# Reading a minibinder interface on a YorD domain protein

The binder covered two surfaces of the Bacteriophage SP-beta YorD domain-containing protein from Paenibacillus larvae: a long helix with a hydrophobic stripe between charged side chains, and a more polar patch formed by earlier parts of the chain.

Target sequence: MEYAIWDKKESINGVPAKKVLESNPHWVDADLILIMENGRVTRIEDIQIINANAGGNLFDENDSLEVKAQKVFEHIVKEREEQENAESHPDSPAAEQRIRDLEEALNKQKEDMDKAIMELTFALGGAKKDV

Starting minibinder, 91 residues: GRAEARRRFRRDPTARRLQALVDRTGRLPISPEFSRKAKAFKRAFLEVENAAVDLALEETEETLIDLLRANKALIDLARELARIAREHNAQ

A model of the two together, with the target as the first chain:
């Protein structure tokens, strides 16, 4: 597994960069990492979103883009290893049970989402204007 | 189809509240860090929308995982923005 910072000009698996960005317009302003396996791009990831998904502490805001990308890549490698270990467990659940577990996780996530919305709303209310 | 699923997502009360927070955080010049994270928060919301649409069109282990990952990033960015705003307000 290898990585590169995408310059948003190089083709992705033979697809022109312009077409990829037209399909993903929010990527225009993002710093993107390409994950490559066997000469093909298998993932395109937003460095800031991966950091947030991992808890917000993968890199320092003052790190260069190159350092941020390397730290994000190291996390992706570790995440892959953890997933592979979980899948090789002899008592892995059936596909149907895995789907039900994921649906339950998604339902529980609604509570965290509501709490985060409330927390941010209250925090912004400190700068609240009159009426 | 995809367009209809996107319209349903955008009408959801939670998605409306998130869109409002994306708009508010994008207009607040609290700090350079806050502004950068507000832009990432907007991108993360769009990723959640895309993952939610993908799930609505086809429920698989993959589309469920994609939405869970996208939601986690959005939640964490919202919490980080709240922390920065609270620290600013405490000055």
């Amino acid at each position: 597994m290898e990585y590169a910072i995408w310059d948003k000009k190089e083709s992705i698996n033979g697809v022109p960069a312009k077409k990829v960005l037209e399909s993903n317009p929010h990527w225009v302003d993002a710093d993107l990492i390409l994950i490559m396996e066997n000469g093909r791009v298998t993932r395109i990831e937003d460095i800031q979103i991966i950091n947030a998904n991992a808890g917000g502490n993968l890199f320092d805001e003052n790190d260069s883009l190159e350092v941020k990308a390397q730290k994000v890549f190291e996390h992706i490698v570790k995440e892959r290893e953890e997933q592979e270990n979980a899948e090789s467990h002899p008592d892995s659940p059936a596909a149907e049970q895995r789907i039900r577990d994921l649906e339950e996780a998604l339902n529980k996530q609604k509570e965290d989402m509501d709490k985060a919305i409330m927390e941010l709303t209250f925090a912004l209310g400190g700068a609240k204007k009159d009426v | 189809g995809r367009a209809e699923a996107r319209r349903r997502f955008r009408r959801d009360p939670t998605a409306r509240r998130l869109q409002a927070l994306v708009d508010r955080t994008g207009r607040l010049p609290i700090s350079p860090e806050f502004s950068r994270k507000a832009k990432a928060f907007k991108r993360a919301f769009l990723e959640v929308e895309n993952a939610a649409v993908d799930l609505a069109l086809e429920e698989t282990e993959e589309t469920l995982i994609d939405l869970l990952r996208a939601n986690k990033a959005l939640i964490d960015l919202a919490r980080e923005l709240a922390r920065i705003a609270r620290e600013h307000n405490a000055q």

All complex structures were predicted, and all effects on binding were computed, not measured. Every swap was made in the binder, and a design replaced the parent sequence only if it ranked better.

## Along the long helix and beside the polar patch

The design with glutamate 61 to glutamine, leucine 74 to phenylalanine and arginine 79 to tyrosine matched the parent sequence in predicted affinity. Gln61 gave up a salt bridge to target Arg98, while Phe74 reached target Ile117 and Tyr79 hydrogen-bonded to target Asp112. Gains and losses may have cancelled.

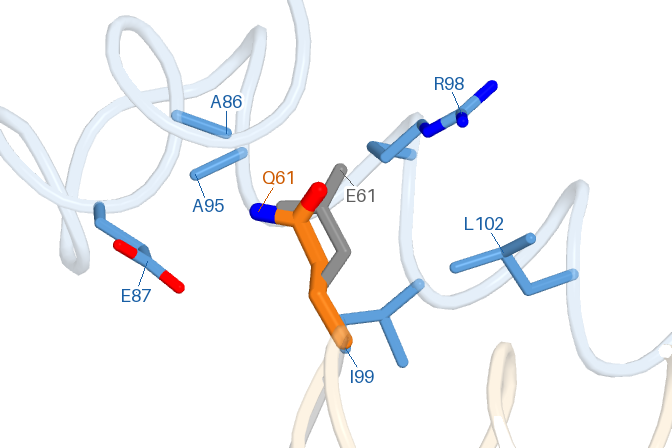
Glutamate 61 to glutamine near target Arg98, Ile99 and Leu102, with the old side chain gray, the new one orange and target residues blue. Each close-up shows one of several predicted models, with close polar atoms joined by dashes; the text goes by what most predictions agree on, which may be fewer bonds.

Glutamate 80 to glutamine improved predicted binding. Glu80 had no stable partner, and Gln80 only grazed target Gly56, so contacts explained little; removing a negative charge may have helped. Gln80 was carried forward.

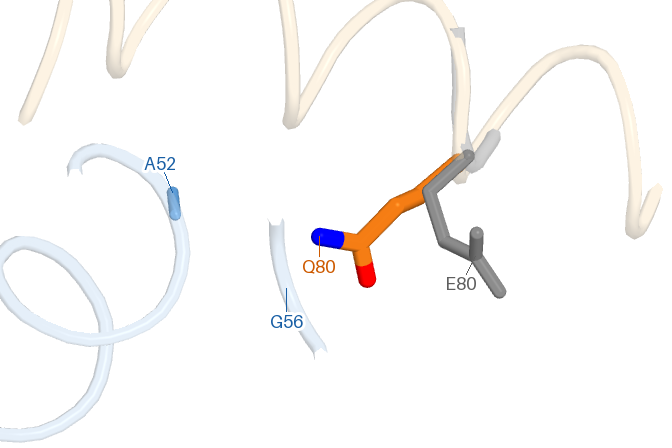
Glutamate 80 to glutamine near target Ala52 and Gly56.

Leucine 21 to glycine tended to leave modelled binding alone. Packing against target Ile117 and Leu120 all but vanished, perhaps offset by a new hydrogen bond from binder Thr14 to target Asp114.

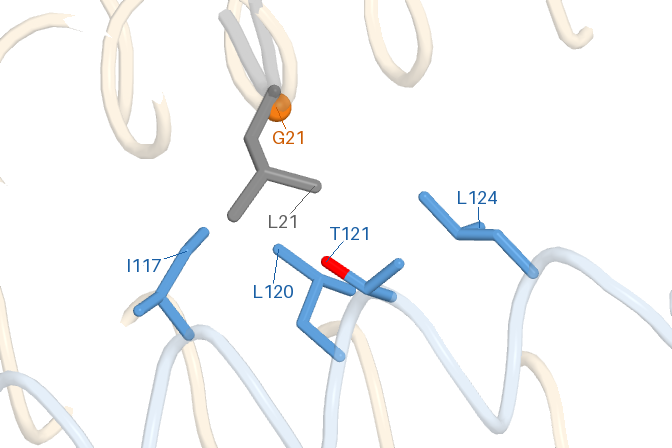
Leucine 21 to glycine near target Ile117 and Leu120.

Leucine 67 to phenylalanine, alanine 82 to aspartate and histidine 88 to proline were tried together; predicted binding dropped. Phe67 still met target Leu106, but Asp82 put a negative charge beside target Glu119. Repulsion was a plausible cause, as was helix strain from Pro88, which had no steady target partner.

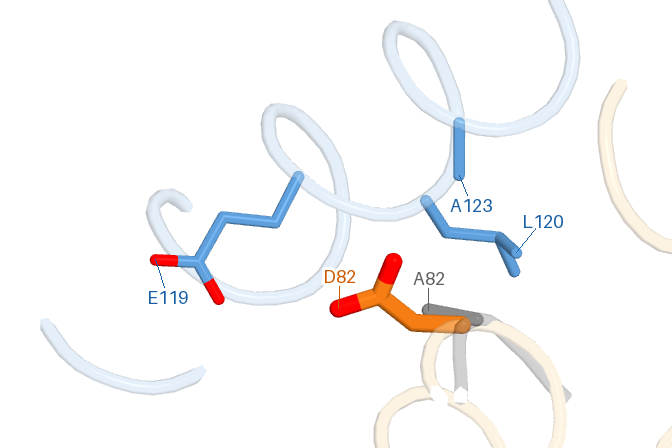
Alanine 82 to aspartate near target Glu119, Leu120 and Ala123.

The sequence containing threonine 25 to isoleucine, arginine 69 to serine and asparagine 89 to leucine was predicted to bind about as tightly as its parent. Position 25 shifted from target Leu120 to Leu124. Ser69 lost a salt bridge to target Glu79 but escaped the like charge of target Arg43, and Leu89 lost hydrogen bonds to the target backbone.

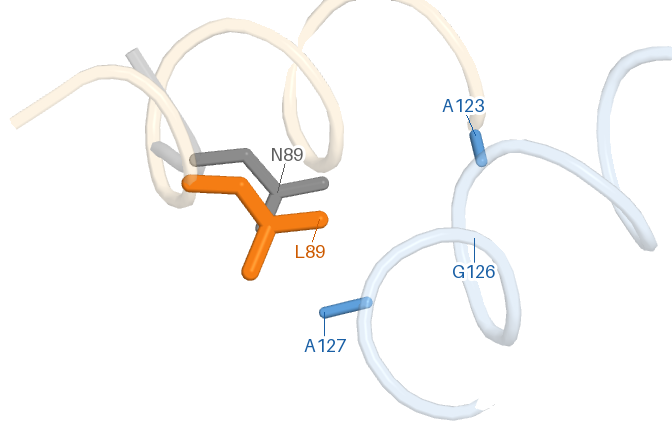
Asparagine 89 to leucine near target Ala123, Gly126 and Ala127.

The alanine 82 to glycine swap was neutral for predicted affinity. Removing the methyl group loosened contact with target Leu120, suggesting that this bit of packing was dispensable.

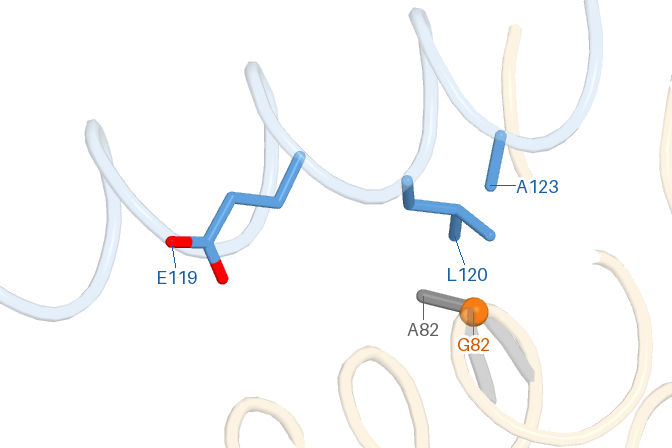
Alanine 82 to glycine near target Leu120 and Ala123.

## The hydrophobic stripe from end to end

Leucine 64 to methionine, arginine 79 to lysine and arginine 86 to valine gave parity in predicted affinity. Met64 traded target Ile99 for Leu106, one hydrophobic partner for another. Lys79 stayed peripheral, and Val86 settled against target Ala123.

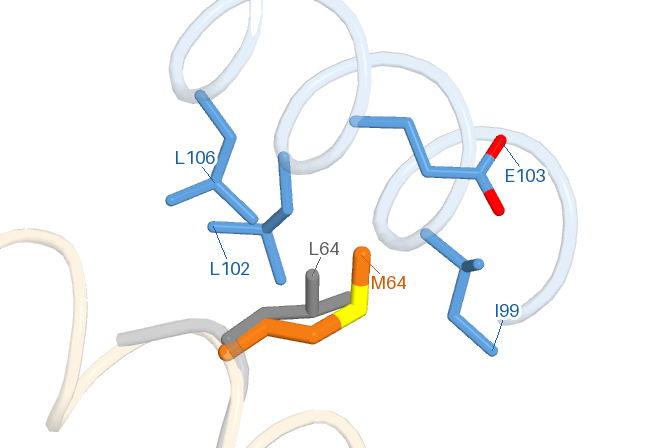
Leucine 64 to methionine near target Ile99, Leu102 and Leu106.

Leucine 46 to glutamine, leucine 64 to proline and asparagine 71 to serine did not move computed binding. Gln46 stayed on target His26, but Pro64 lost its packing on target Ile99, Leu102 and Glu103, and Ser71 lost the hydrogen bond to target Gln109. A new salt bridge from binder Arg43 to target Asp29 hardly explained such tolerance.

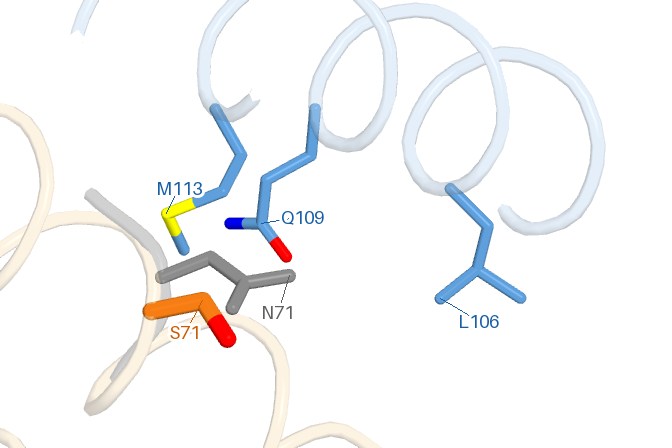
Asparagine 71 to serine near target Gln109 and Met113.

Alanine 82 to leucine tended to leave predicted binding unchanged. Leu82 touched target Glu119 as well as Leu120, while binder Thr25 and Phe41 lost contact with that leucine. The added bulk seemed only to redistribute packing.

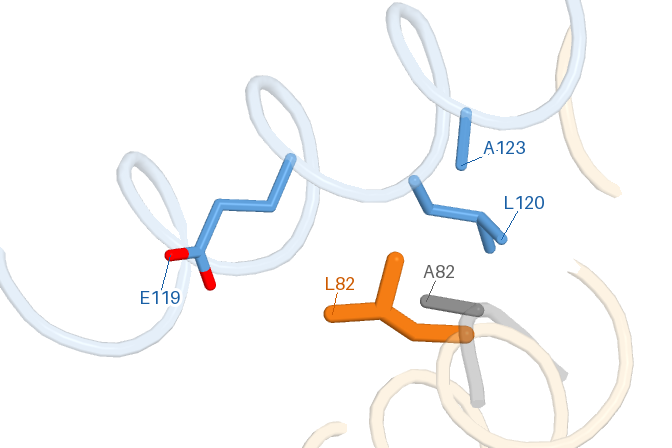
Alanine 82 to leucine near target Glu119 and Leu120.

With leucine 18 to valine, alanine 56 to aspartate and glutamate 59 to proline, modelled binding held steady. The shorter Val18 kept target Ile117 but no longer reached Met113. Position 56 remained off the interface, and Pro59 removed a like-charge approach to target Glu103.

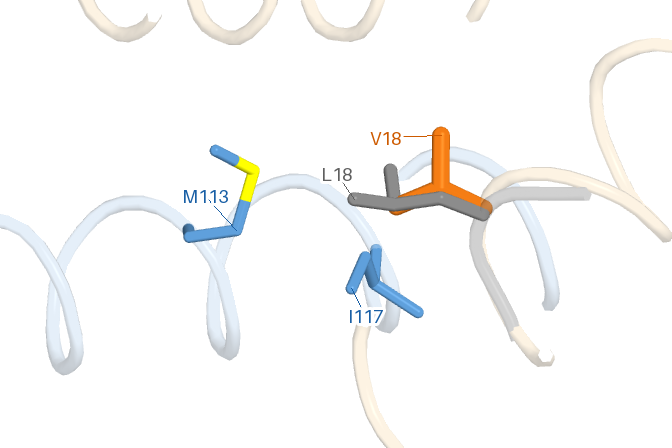
Leucine 18 to valine near target Met113 and Ile117.

The sequence containing leucine 67 to histidine, glutamine 80 to leucine and alanine 85 to glycine was predicted to bind more loosely. His67 set a polar ring against target Leu106, Leu80 displaced the favorable glutamine, and Gly85 lost contact with target Ala123. Any of these could have contributed.

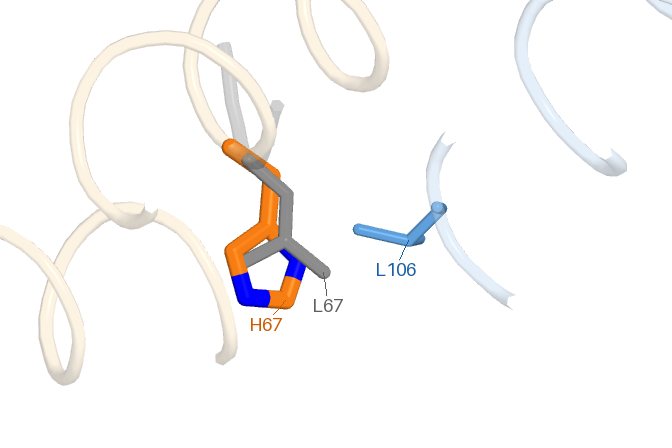
Leucine 67 to histidine near target Leu106.

The alanine 85 to valine swap was neutral for computed affinity. Val85 kept target Ala123 and added Leu124, while binder Asn89 moved a hydrogen bond from the backbone of target Ala123 to that of Gly126. The site apparently had room to spare.

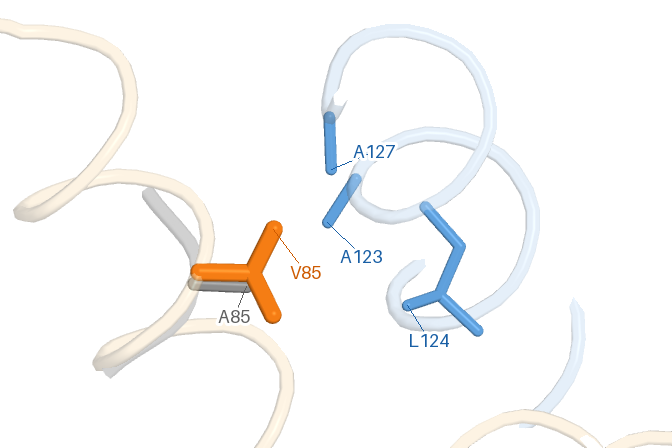
Alanine 85 to valine near target Ala123 and Leu124.

Alanine 52 to serine, glutamate 59 to arginine and leucine 68 to isoleucine left predicted affinity level. Arg59 turned a like-charge pairing with target Glu103 into a salt bridge, Ile68 lost target Ala105, and Ser52 lay off the interface. Better charge matching did not lift this combination.

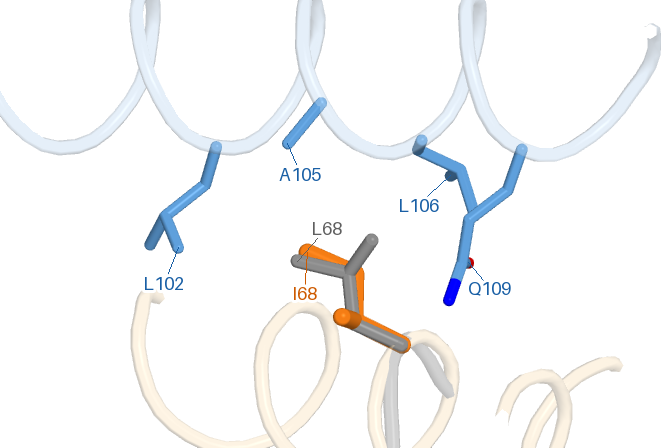
Leucine 68 to isoleucine near target Leu102, Ala105 and Leu106.

## The helix ends and the polar rim

Arginine 17 to tryptophan, aspartate 76 to valine and leucine 81 to tryptophan together improved predicted binding. Arg17 had rested on target Ile117; Trp17 lay against target Thr121 and hydrogen-bonded to it. Val76 kept target Ala52 and Gly55 without bringing a charge, and Trp81 extended from target Leu120 to Leu124. No swap could be credited alone, and all three entered the parent sequence.

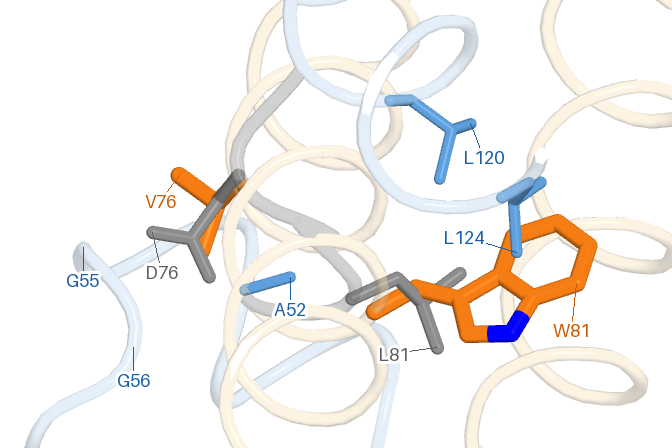
Aspartate 76 to valine and leucine 81 to tryptophan near target Ala52, Gly55, Leu120 and Leu124.

Arginine 69 to serine, histidine 88 to lysine and asparagine 89 to methionine tended to leave modelled binding alone. Ser69 kept the backbone hydrogen bond with target Asn53. Lys88 lost target Ala127 and Asp130, and Met89 lost hydrogen bonds to the target backbone, suggesting that these outlying contacts mattered little.

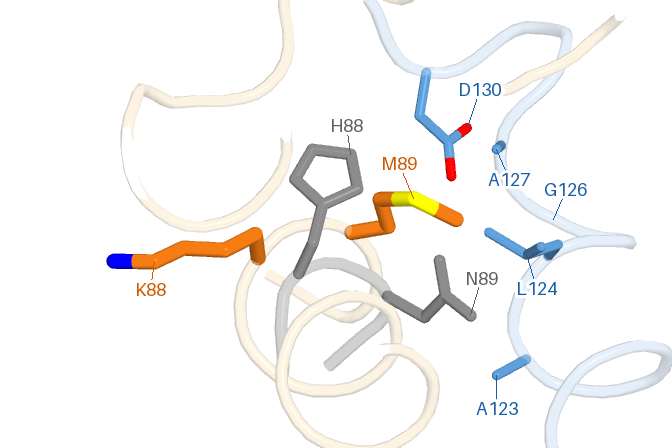
Asparagine 89 to methionine and histidine 88 to lysine near target Ala123, Ala127 and Asp130.

Isoleucine 65 to arginine was tried; predicted binding held steady. Arg65 approached the like charge of target Arg98 but preserved contact with Leu102, probably through its aliphatic stem.

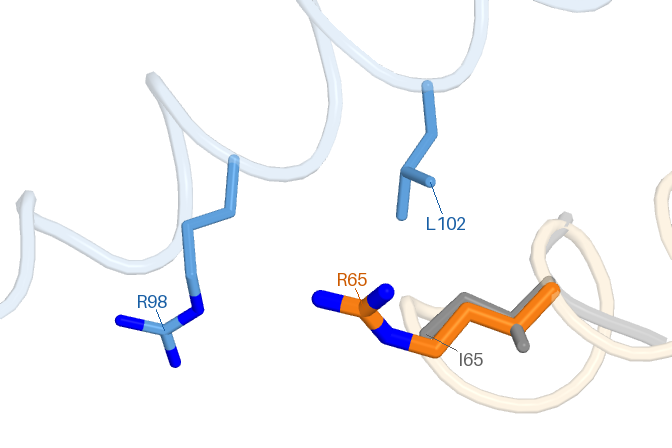
Isoleucine 65 to arginine near target Arg98 and Leu102.

The sequence containing arginine 79 to phenylalanine bound about as tightly in the prediction. Salt bridges to target Asp112 and Glu119 gave way to packing across Lys115, Ala116 and Glu119, apparently an even exchange.

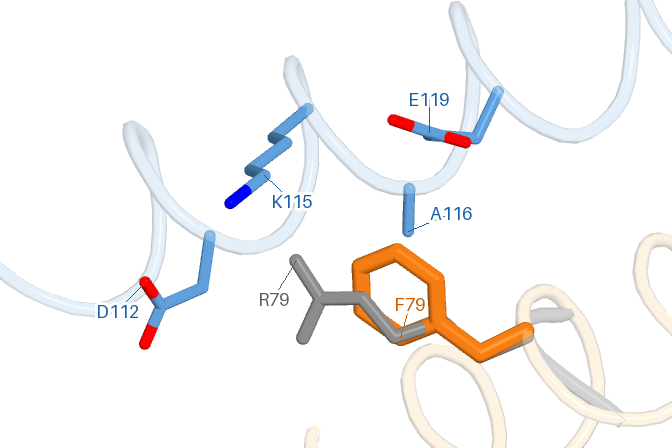
Arginine 79 to phenylalanine near target Asp112, Lys115, Ala116 and Glu119.

Alanine 40 to phenylalanine, valine 76 to asparagine and tryptophan 81 to leucine enhanced predicted affinity. Phe40 offered target Gln48 a larger surface, and the amide of Asn76 hydrogen-bonded to the backbone of target Ala52. The restored Leu81 only brushed target Leu120, while binder Trp17 and Leu21 gained target Ile117, and binder Leu18 regained target Met113. The benefit may have been shared, and all three swaps were kept.

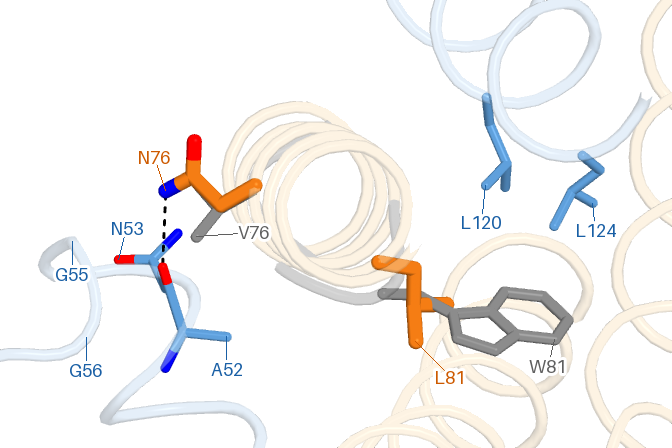
Valine 76 to asparagine and tryptophan 81 to leucine near target Ala52, Leu120 and Leu124.

Arginine 36 to methionine, lysine 72 to leucine and arginine 86 to lysine gave parity in predicted affinity. Met36 lost the salt bridge to target Glu61 at no evident net cost. Leu72 remained marginal, and Lys86 kept contact with target Ala123.

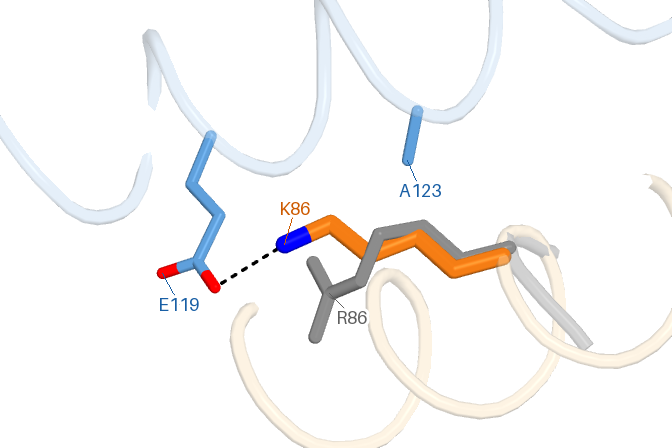
Arginine 86 to lysine near target Glu119 and Ala123.

## The whole interface

The best design carried arginine 17 to tryptophan, alanine 40 to phenylalanine, aspartate 76 to asparagine and glutamate 80 to glutamine. It ranked far above the start, with a confidently predicted interface.

Its sequence: GRAEARRRFRRDPTARWLQALVDRTGRLPISPEFSRKAKFFKRAFLEVENAAVDLALEETEETLIDLLRANKALINLARQLARIAREHNAQ

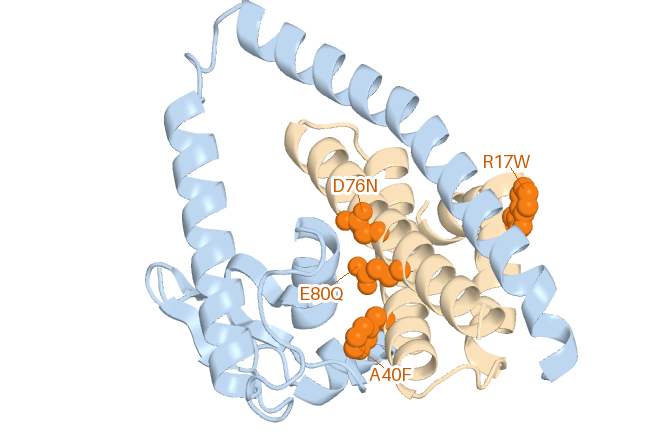
The final complex, with the target pale blue, the binder pale orange and side chains that differ from the start as orange spheres.

The predictions favored a hydrophobic face along the target's long helix. Binder Leu64, Leu67 and Leu68 covered the region around target Leu102 and Leu106, while binder Trp17, Leu18, Leu21, Phe34, Phe41, Leu74 and Ile75 followed the stripe from target Met113 to Leu124. On the polar patch, binder Arg43 paired with target Asp46, binder Glu47 hydrogen-bonded to target His26 and Trp27, and binder Phe40 lay on target Gln48.

They also favored neutral amides over acids at binder positions 76 and 80, and aromatic rings at 17 and 40, although only Gln80 earned its place in isolation. Individual salt bridges and contacts at the binder's tip appeared negotiable. The swaps to avoid, each implicated only in combination, were an acid at 82 beside target Glu119, a ring replacing Leu67, leucine at 80, and helix-weakening glycine at 85 or proline at 88.